# Editing a nanobody against the ribonuclease P protein component

Target, the ribonuclease P protein component of an Actinomycetota bacterium: MAGLKKKDAWVKKDILFKAIYSEGSSVAGREIVLKYLFVGGEGRTKAGFSVAKRIGNAVVRNKIKRRLKNIIRAESHRIKKGYALVFICRTAVASRSFPETSAAVTGLLQRAGLLEDHK

Starting nanobody, numbered sequentially along the chain: QVQLVESGGGLVQPGGSLRLSCAASGIIFSYYNPGWYRQAPGKQRELVARSINEDIMLYADSVKGRFTISRDNDKSTVYLQMNSLKPEDTAVYYCNIFRVIRGTNEITESWGQGTQVTVSS

Modelled complex:
Amino acid sequence: MAGLKKKDAWVKKDILFKAIYSEGSSVAGREIVLKYLFVGGEGRTKAGFSVAKRIGNAVVRNKIKRRLKNIIRAESHRIKKGYALVFICRTAVASRSFPETSAAVTGLLQRAGLLEDHK
Amino acid sequence: QVQLVESGGGLVQPGGSLRLSCAASGIIFSYYNPGWYRQAPGKQRELVARSINEDIMLYADSVKGRFTISRDNDKSTVYLQMNSLKPEDTAVYYCNIFRVIRGTNEITESWGQGTQVTVSS
């Protein structure tokens, strides 16, 4: 599986967000809630991020988004195809280090069954 | 057993239109999310359009504004209206349906045999 292209990896459409929220499944952690929906397709799974204003100022929120994008890009080769994901941040995420955030994201993907065993 | 039968493919000039149909049997169609894929020679199969319930329609960027997916649950049929066809739309088009087993990551998925669409002057 080729890695994700920068623009193509991110959920941007309001319609897709609505579908994930209304039809998707959830797994929750202390830092982040993952919602996910199978939509099909042979391309990479797309991810979006919800970082509410209550989590921090714009600098803090943008830092969190950048961390999450980097983590997802690094995991992209072993995320099952055909899904659309939304990572909904909770306030605890703002106090986490990068390794702690990475472990939280990877753990959610594992619990959701979205990681491929070998790829 | 689930059976999917596509029809409506053929040869058309650039700028023309075709309507593909896919009739399903052996399922309760309203529980499924039907869609259309295509595969051109030497390329990977790509998702063209997907219906997520009756209200949510997803399209590949390359066909947005030209193709319309629709469904008729009473006839267990999904359609793809293809307008303003281009030579790059030439491919085998496949009907696909899936259902996610609630509370799991398990996906029940079925495919049609495909119908050829050729856009050539």
């Amino acid at each position: 599986m080729a890695g994700l292209k920068k623009k193509d990896a991110w959920v941007k459409k309001d319609i897709l967000f609505k579908a994930i929220y209304s039809e998707g499944s959830s797994v929750a952690g202390r830092e982040i809630v993952l919602k996910y929906l199978f939509v099909g397709g042979e391309g990479r799974t797309k991810a979006g991020f919800s970082v509410a204003k209550r989590i921090g100022n714009a600098v803090v929120r943008n830092k969190i988004k950048r961390r999450l994008k980097n983590i997802i890009r690094a995991e992209s080769h072993r995320i099952k195809k055909g899904y659309a994901l939304v990572f909904i941040c909770r306030t605890a995420v703002a106090s986490r280090s990068f390794p702690e955030t990475s472990a939280a994201v990877t753990g959610l993907l594992q619990r959701a069954g979205l990681l491929e065993d070998h790829k | 057993q689930v059976q999917l039968v596509e029809s409506g493919g053929g040869l058309v000039q650039p700028g023309g239109s075709l309507r593909l149909s896919c009739a399903a049997s052996g399922i309760i169609f309203s529980y499924y999310n039907p869609g259309w894929y295509r595969q051109a020679p030497g390329k990977q199969r790509e998702l063209v359009a997907r219906s997520i319930n009756e209200d949510i329609m997803l399209y590949a960027d390359s066909v947005k504004g030209r193709f319309t997916i629709s469904r008729d649950n009473d006839k267990s049929t999904v359609y793809l209206q293809m307008n303003s066809l281009k030579p790059e739309d030439t491919a085998v088009y496949y009907c696909n349906i899936f259902r996610v087993i609630r509370g799991t990551n398990e996906i029940t998925e079925s495919w049609g045999q495909g119908t050829q669409v050729t856009v050539s002057s």

None of these binders has been made or assayed, so every structure and binding effect is a prediction.

## 1. R50H and N105R

The binder's R50, in CDR2, hydrogen-bonds to the backbone of target V39. Its N105, in CDR3, bonds to target Y36 and the A112 backbone. What happens when both are replaced?

Prediction: The variant is predicted to bind more weakly, and it has no reliable pose. Histidine may fall short of V39, or arginine may crowd the site near A112. The starting design remains the incumbent.

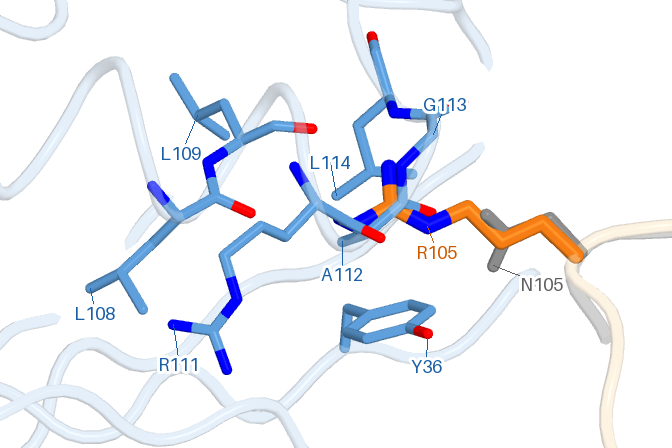
N105R laid onto the earlier pose near target Y36 and A112, with the old side chain gray, the new one orange and target residues blue. The close-ups each come from a single predicted structure, whose polar contacts are dashed; the discussion ignores those that don't recur across predictions.

## 2. G103R and T104G

Neither G103 nor T104, in the binder's CDR3, touches the target consistently. How does shifting the glycine along and adding an arginine affect binding?

Prediction: These edits are predicted to strengthen binding, and both enter the incumbent. R103's backbone hydrogen-bonds to target S25 and Y36, and G104's to target Y83. Binder N105 gives up its Y36 bond, but its backbone bonds to target K80 and it nestles against A112 and G113. Glycine may let the loop bend into place, though neither edit is tried alone.

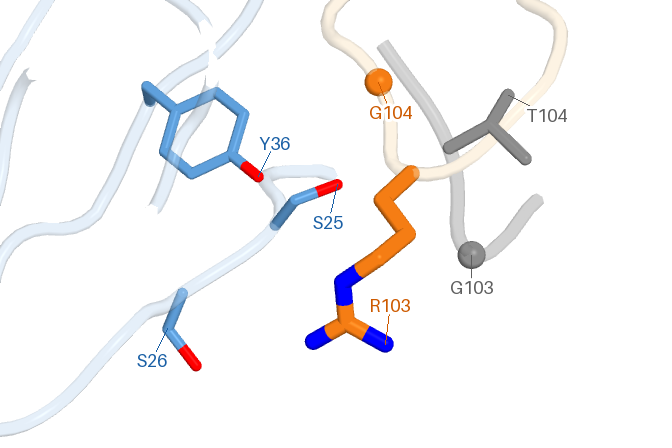
G103R and T104G beside target S25, S26 and Y36.

## 3. G104K

Binder G104 bonds through its backbone to target Y83. What does a lysine do here?

Prediction: It is predicted to diminish binding, so glycine stays. K104 finds no lasting partner, and the backbone bonds from binder R103 to target S25 and Y36 and from binder N105 to target K80 disappear. The loop probably depends on a shape that glycine adopts most easily.

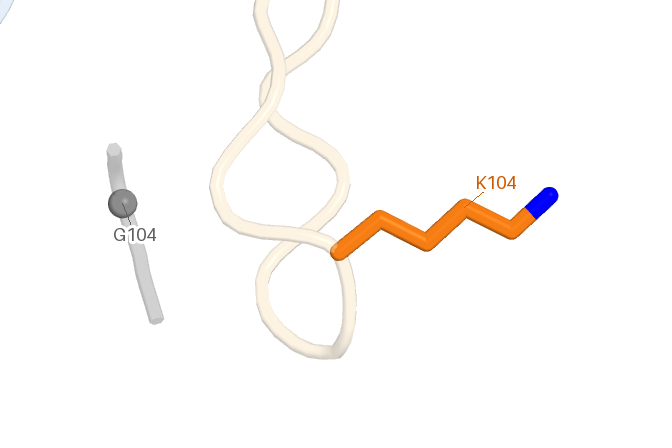
G104K, with the old binder laid onto the new pose and no target residue close enough to draw.

## 4. L58F and G104S

Binder L58, in CDR2, rests against target L16 and V39, while G104 bonds to target Y83. What follows from enlarging both?

Prediction: Binding is predicted to weaken greatly, and the incumbent stands. No dependable pose emerges. Phenylalanine could overfill the leucine's space, and serine could restrict the CDR3 loop; either might be responsible.

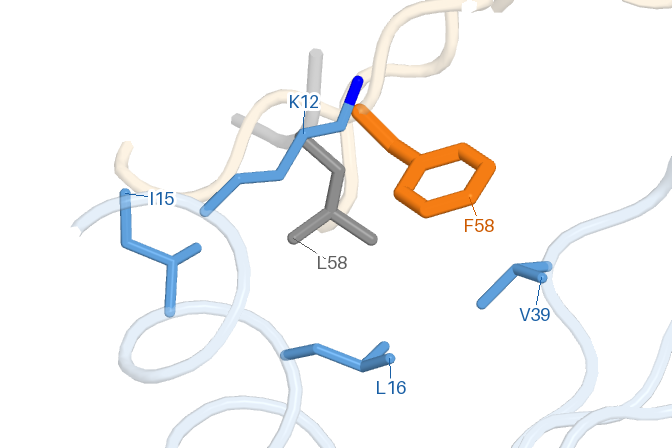
L58F near target I15, L16 and V39.

## 5. I56S and G104S

Binder I56, in CDR2, lies against target A19, and G104 bonds to target Y83. How does serine fare at both positions?

Prediction: This variant is predicted to bind far more weakly and is set aside, its placement uncertain. S56 would offer less hydrophobic cover to the target helix, but the edit at 104 could also explain the loss.

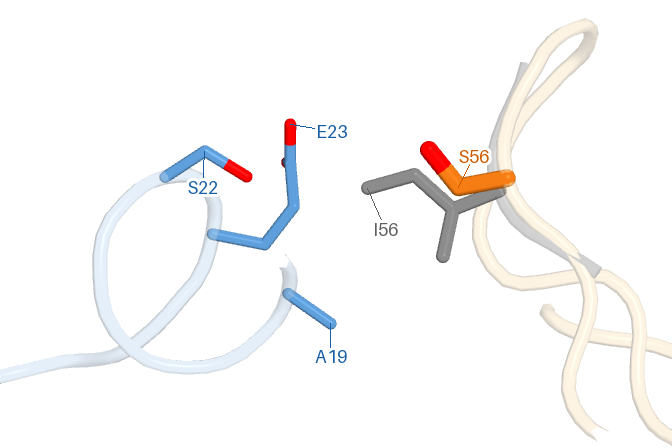
I56S laid onto the earlier pose beside target A19, S22 and E23.

## 6. L58S

Can a small polar residue stand in for binder L58 against target L16 and V39?

Prediction: L58S alone is predicted to diminish binding sharply, with no convincing pose, so leucine is retained. Serine probably leaves a gap and presents a hydroxyl to two nonpolar side chains.

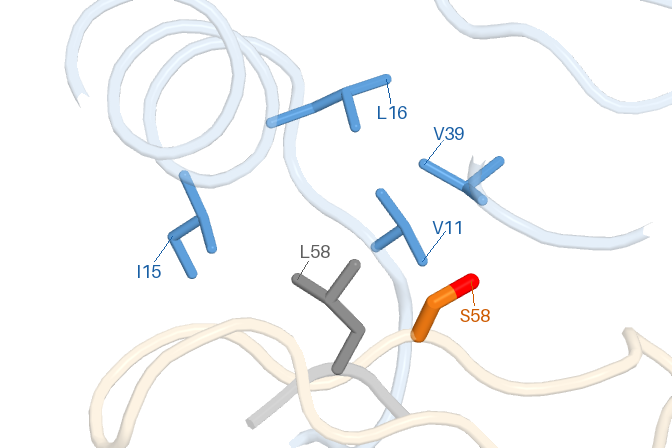
L58S near target I15, L16 and V39.

## 7. N105H

Binder N105 bonds to target K80 and the A112 backbone, and sits against A112 and G113. What changes with histidine?

Prediction: The edit is predicted to weaken binding and is dropped. H105 merely grazes target Y36. Although histidine can form hydrogen bonds, its ring may not fit where the compact amide does.

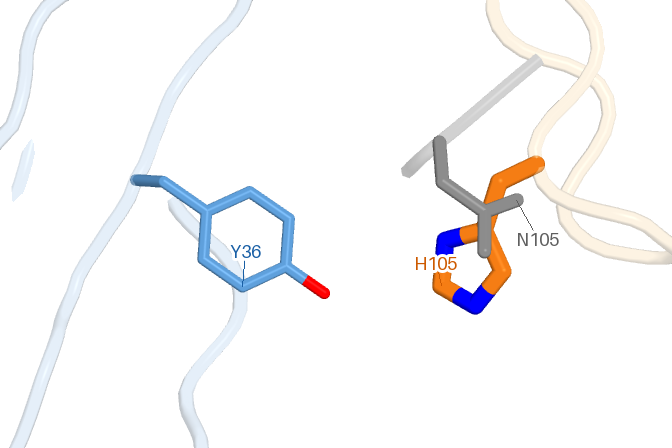
N105H near target Y36, with the old binder laid onto the new pose.

## 8. L58T

Threonine has a methyl group as well as a hydroxyl. How does it serve in place of binder L58, which contacts target L16 and V39?

Prediction: Much weaker binding is predicted, without a trustworthy pose, and the incumbent holds. Like serine, threonine is probably too short and polar to cover this patch.

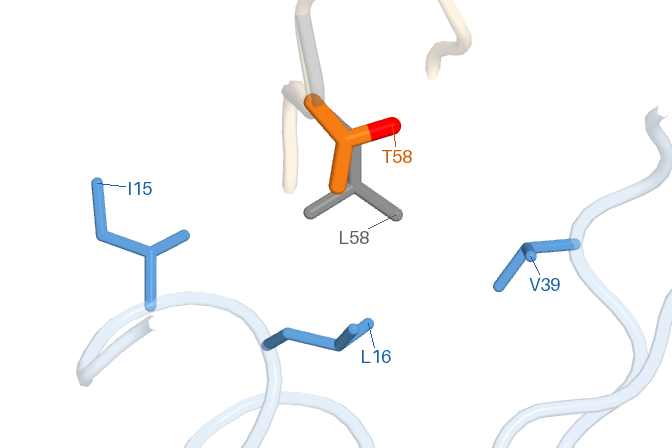
L58T laid onto the earlier pose beside target I15, L16 and V39.

## 9. F98H and E106I

In the binder's CDR3, F98 presses against target F38 and V39, while E106 only brushes target Y83. What if the first becomes more polar and the second hydrophobic?

Prediction: The pair is predicted to weaken binding severely and is discarded. The complex has no reliable arrangement. Histidine's smaller, polar ring may suit F38 and V39 poorly, though losing the glutamate could matter too.

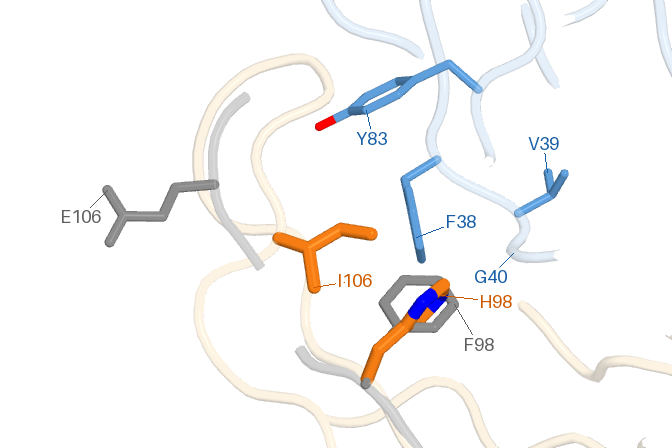
F98H and E106I laid onto the earlier pose near target F38, V39 and Y83.

## 10. R50K and G104S

Binder R50 bonds to the backbone of target V39, and G104 to target Y83. What is the effect of lysine, which keeps the positive charge, together with serine?

Prediction: The variant is predicted to bind much more weakly, leaving the incumbent in place. No credible pose is found. Lysine lacks arginine's reach and bonding geometry, but G104S accompanies other large losses, so R50K's share is unknown.

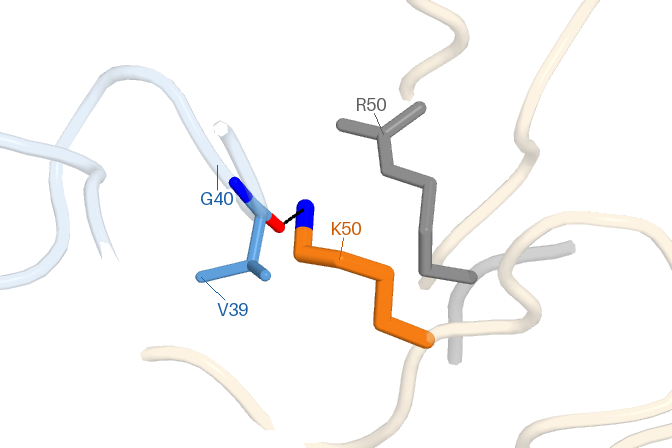
R50K beside target V39 and G40.

## 11. N33T and I107V

Binder N33, in CDR1, has no persistent target contact, and I107, in CDR3, leans on target F38. What do these two edits do?

Prediction: Together they are predicted to boost binding, and both join the incumbent. T33 makes no lasting contact, and V107 still meets F38. Binder I52 now touches target A19 and L37, and binder I56 reaches target I15, while framework L47 leaves target G40. CDR2 may settle closer, but neither edit can be credited alone.

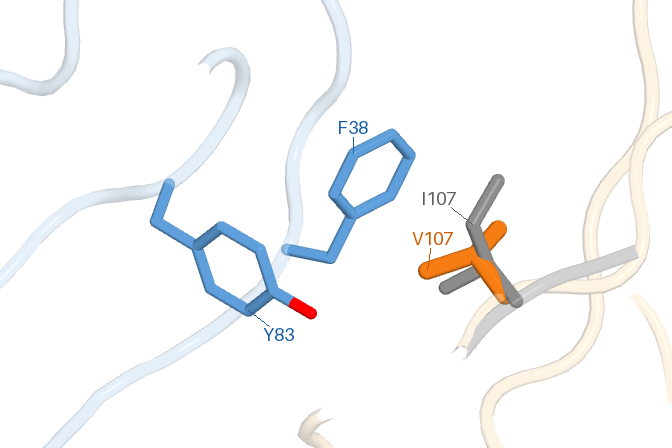
I107V near target F38 and Y83.

## 12. I101N

Binder I101, in CDR3, has no regular partner on the target. Does a polar replacement matter?

Prediction: The variant is predicted to bind more tightly and becomes the incumbent. N101 also lacks a steady contact, but binder R103 gains a hydrogen bond to the backbone of target R111. Binder K64 comes near target K13, a pairing of like charges unlikely to help. The benefit is probably indirect, through loop shape.

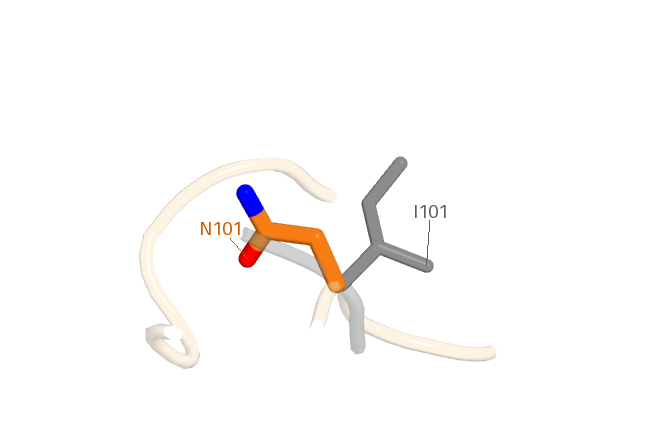
I101N, with no target residue near enough to draw.

## 13. F98Y

Binder F98 lies against target F38 and V39. What does adding a hydroxyl to its ring do?

Prediction: Binding is predicted to stay about the same, and the incumbent keeps phenylalanine. Y98 preserves both contacts and adds a hydrogen bond to the F38 backbone. That bond may only repay the cost of taking the hydroxyl out of water.

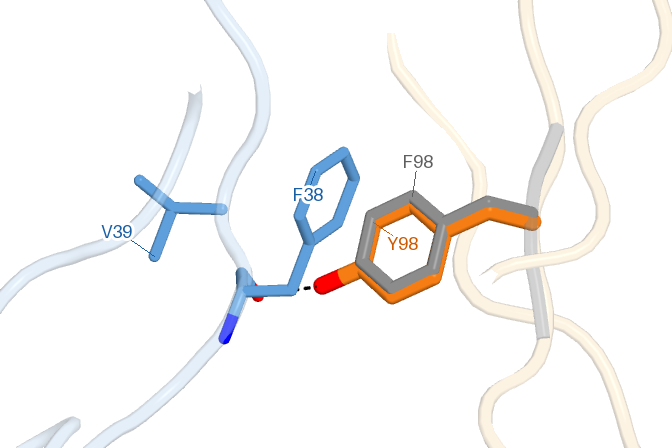
F98Y beside target F38 and V39.

## 14. N53T and F98D

Binder N53, in CDR2, touches and hydrogen-bonds to target E23, while F98 covers target F38 and V39. How do threonine and aspartate compare?

Prediction: They are predicted to diminish binding greatly, and neither is kept. The pose is unresolved. Aspartate would put a charge against a hydrophobic surface, and threonine may miss E23; their effects cannot be separated.

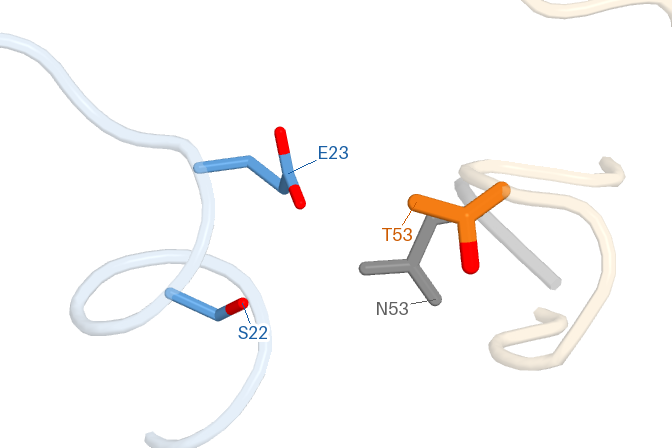
N53T laid onto the earlier pose near target S22 and E23.

## 15. F98L

Leucine is hydrophobic but has no ring. How does it perform in place of binder F98 against target F38 and V39?

Prediction: F98L is predicted to weaken binding substantially and is rejected. L98 keeps F38 but loses V39, which binder R50 now touches. Since tyrosine is tolerated, the site seems to need a broad aromatic face.

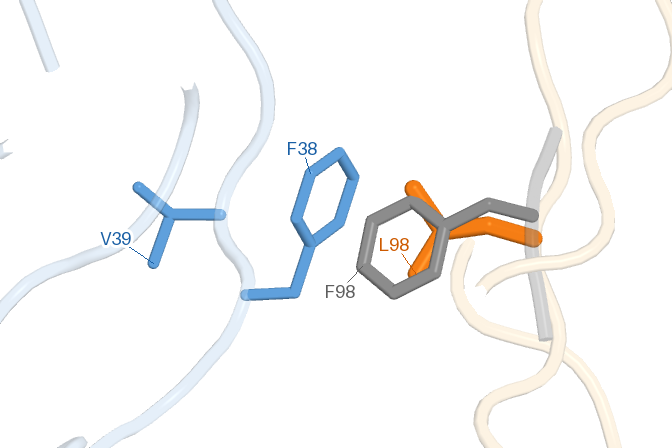
F98L next to target F38 and V39.

## 16. I52N and I56V

In the binder's CDR2, I52 contacts target A19, E23 and V39, and I56 contacts target I15, K18 and A19. What if one turns polar and the other shrinks?

Prediction: Far weaker binding is predicted, with no settled pose, so both isoleucines stay. The edits probably thin the hydrophobic cover on the target helix, though their individual costs are unknown.

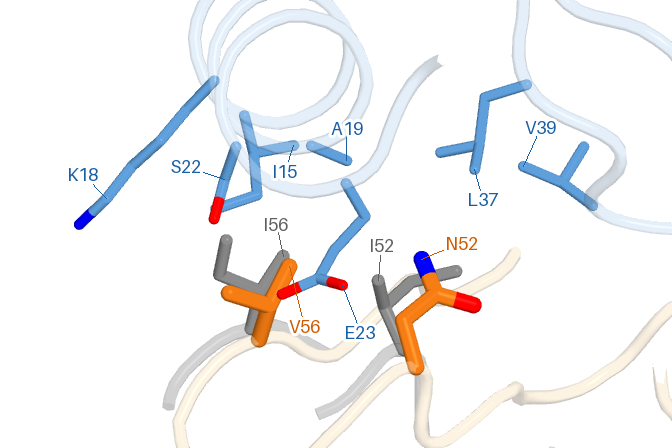
I52N and I56V laid onto the earlier pose near target I15, K18, A19, E23 and V39.

## 17. F98I and G104S

Binder F98 meets target F38 and V39, and G104 bonds to target Y83. What results from isoleucine and serine?

Prediction: This variant is predicted to bind far more weakly and is passed over. I98 retains both contacts, but S104 has no steady partner, and binder R103 loses its bonds to target S25, Y36 and R111. Binder R50, N53 and R102 gain contacts with target V39, S22 and S25, respectively, apparently without compensating. The loop disruption resembles that of G104K, although the missing ring may also contribute.

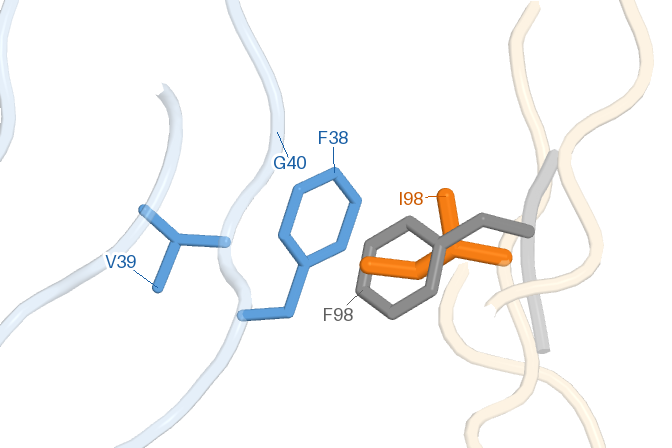
F98I beside target F38, V39 and G40.

## 18. G104I and N105M

Binder G104 bonds to target Y83. Binder N105 bonds to target K80, Y83 and A112 and touches G113. What happens when both become hydrophobic?

Prediction: The edits are predicted to diminish binding heavily and are not adopted. The nanobody docks differently: I104 touches target K53, while M105 lies against target F49 and pairs backbones with target V51. Losing the glycine and the amide probably undoes the original loop fit.

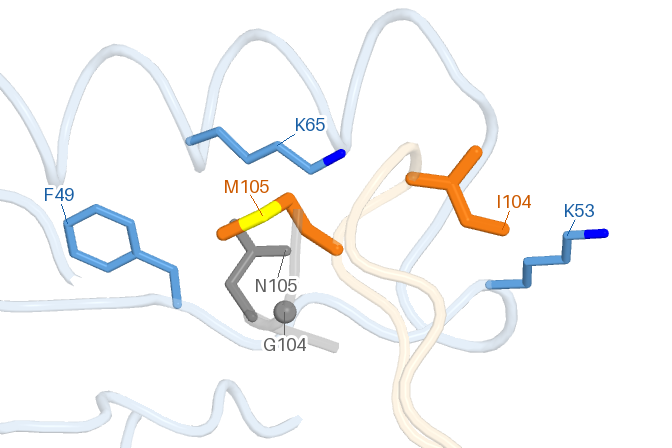
G104I and N105M near target F49, K53 and K65, with the old binder laid onto the new pose.

## The final design

The best design is variant 12, carrying N33T, I101N, G103R, T104G and I107V. It is predicted to bind far more tightly than the start, though confidence in its modelled interface is only moderate.

Final sequence: QVQLVESGGGLVQPGGSLRLSCAASGIIFSYYTPGWYRQAPGKQRELVARSINEDIMLYADSVKGRFTISRDNDKSTVYLQMNSLKPEDTAVYYCNIFRVNRRGNEVTESWGQGTQVTVSS

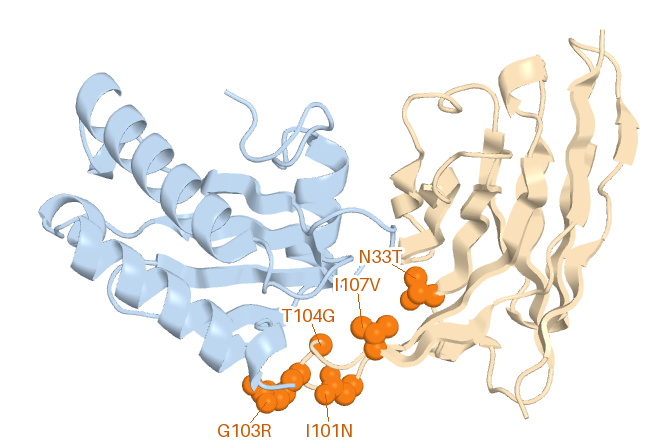
The final complex, with the target pale blue, the binder pale orange and side chains that differ from the start as orange spheres.

## What this target wants from a binder

The predictions favor hydrophobic cover for target I15, L16, A19, F38 and V39. Binder position 58 does best with leucine, and 98 with phenylalanine or tyrosine. Isoleucines at 52 and 56 and valine at 107 complete this surface, though their evidence comes from paired edits.

In CDR3, the predictions favor N101 and the R103, G104, N105 stretch, which bonds largely through its backbone to target S25, Y36, K80 and Y83. Glycine at 104 and the small amide at 105 appear to support that fit.

Polar contacts surround the core: binder R50 with the target V39 backbone, N53 with target E23, and E106 with target K80. Framework Y37, R45 and D61 meet target G41, E42 and K13, respectively. None of these binder residues is edited alone, so their importance is less certain.

The predictions argue against small polar residues at 58, nonaromatic or small polar replacements at 98, any side chain at 104, and bulkier residues at 105.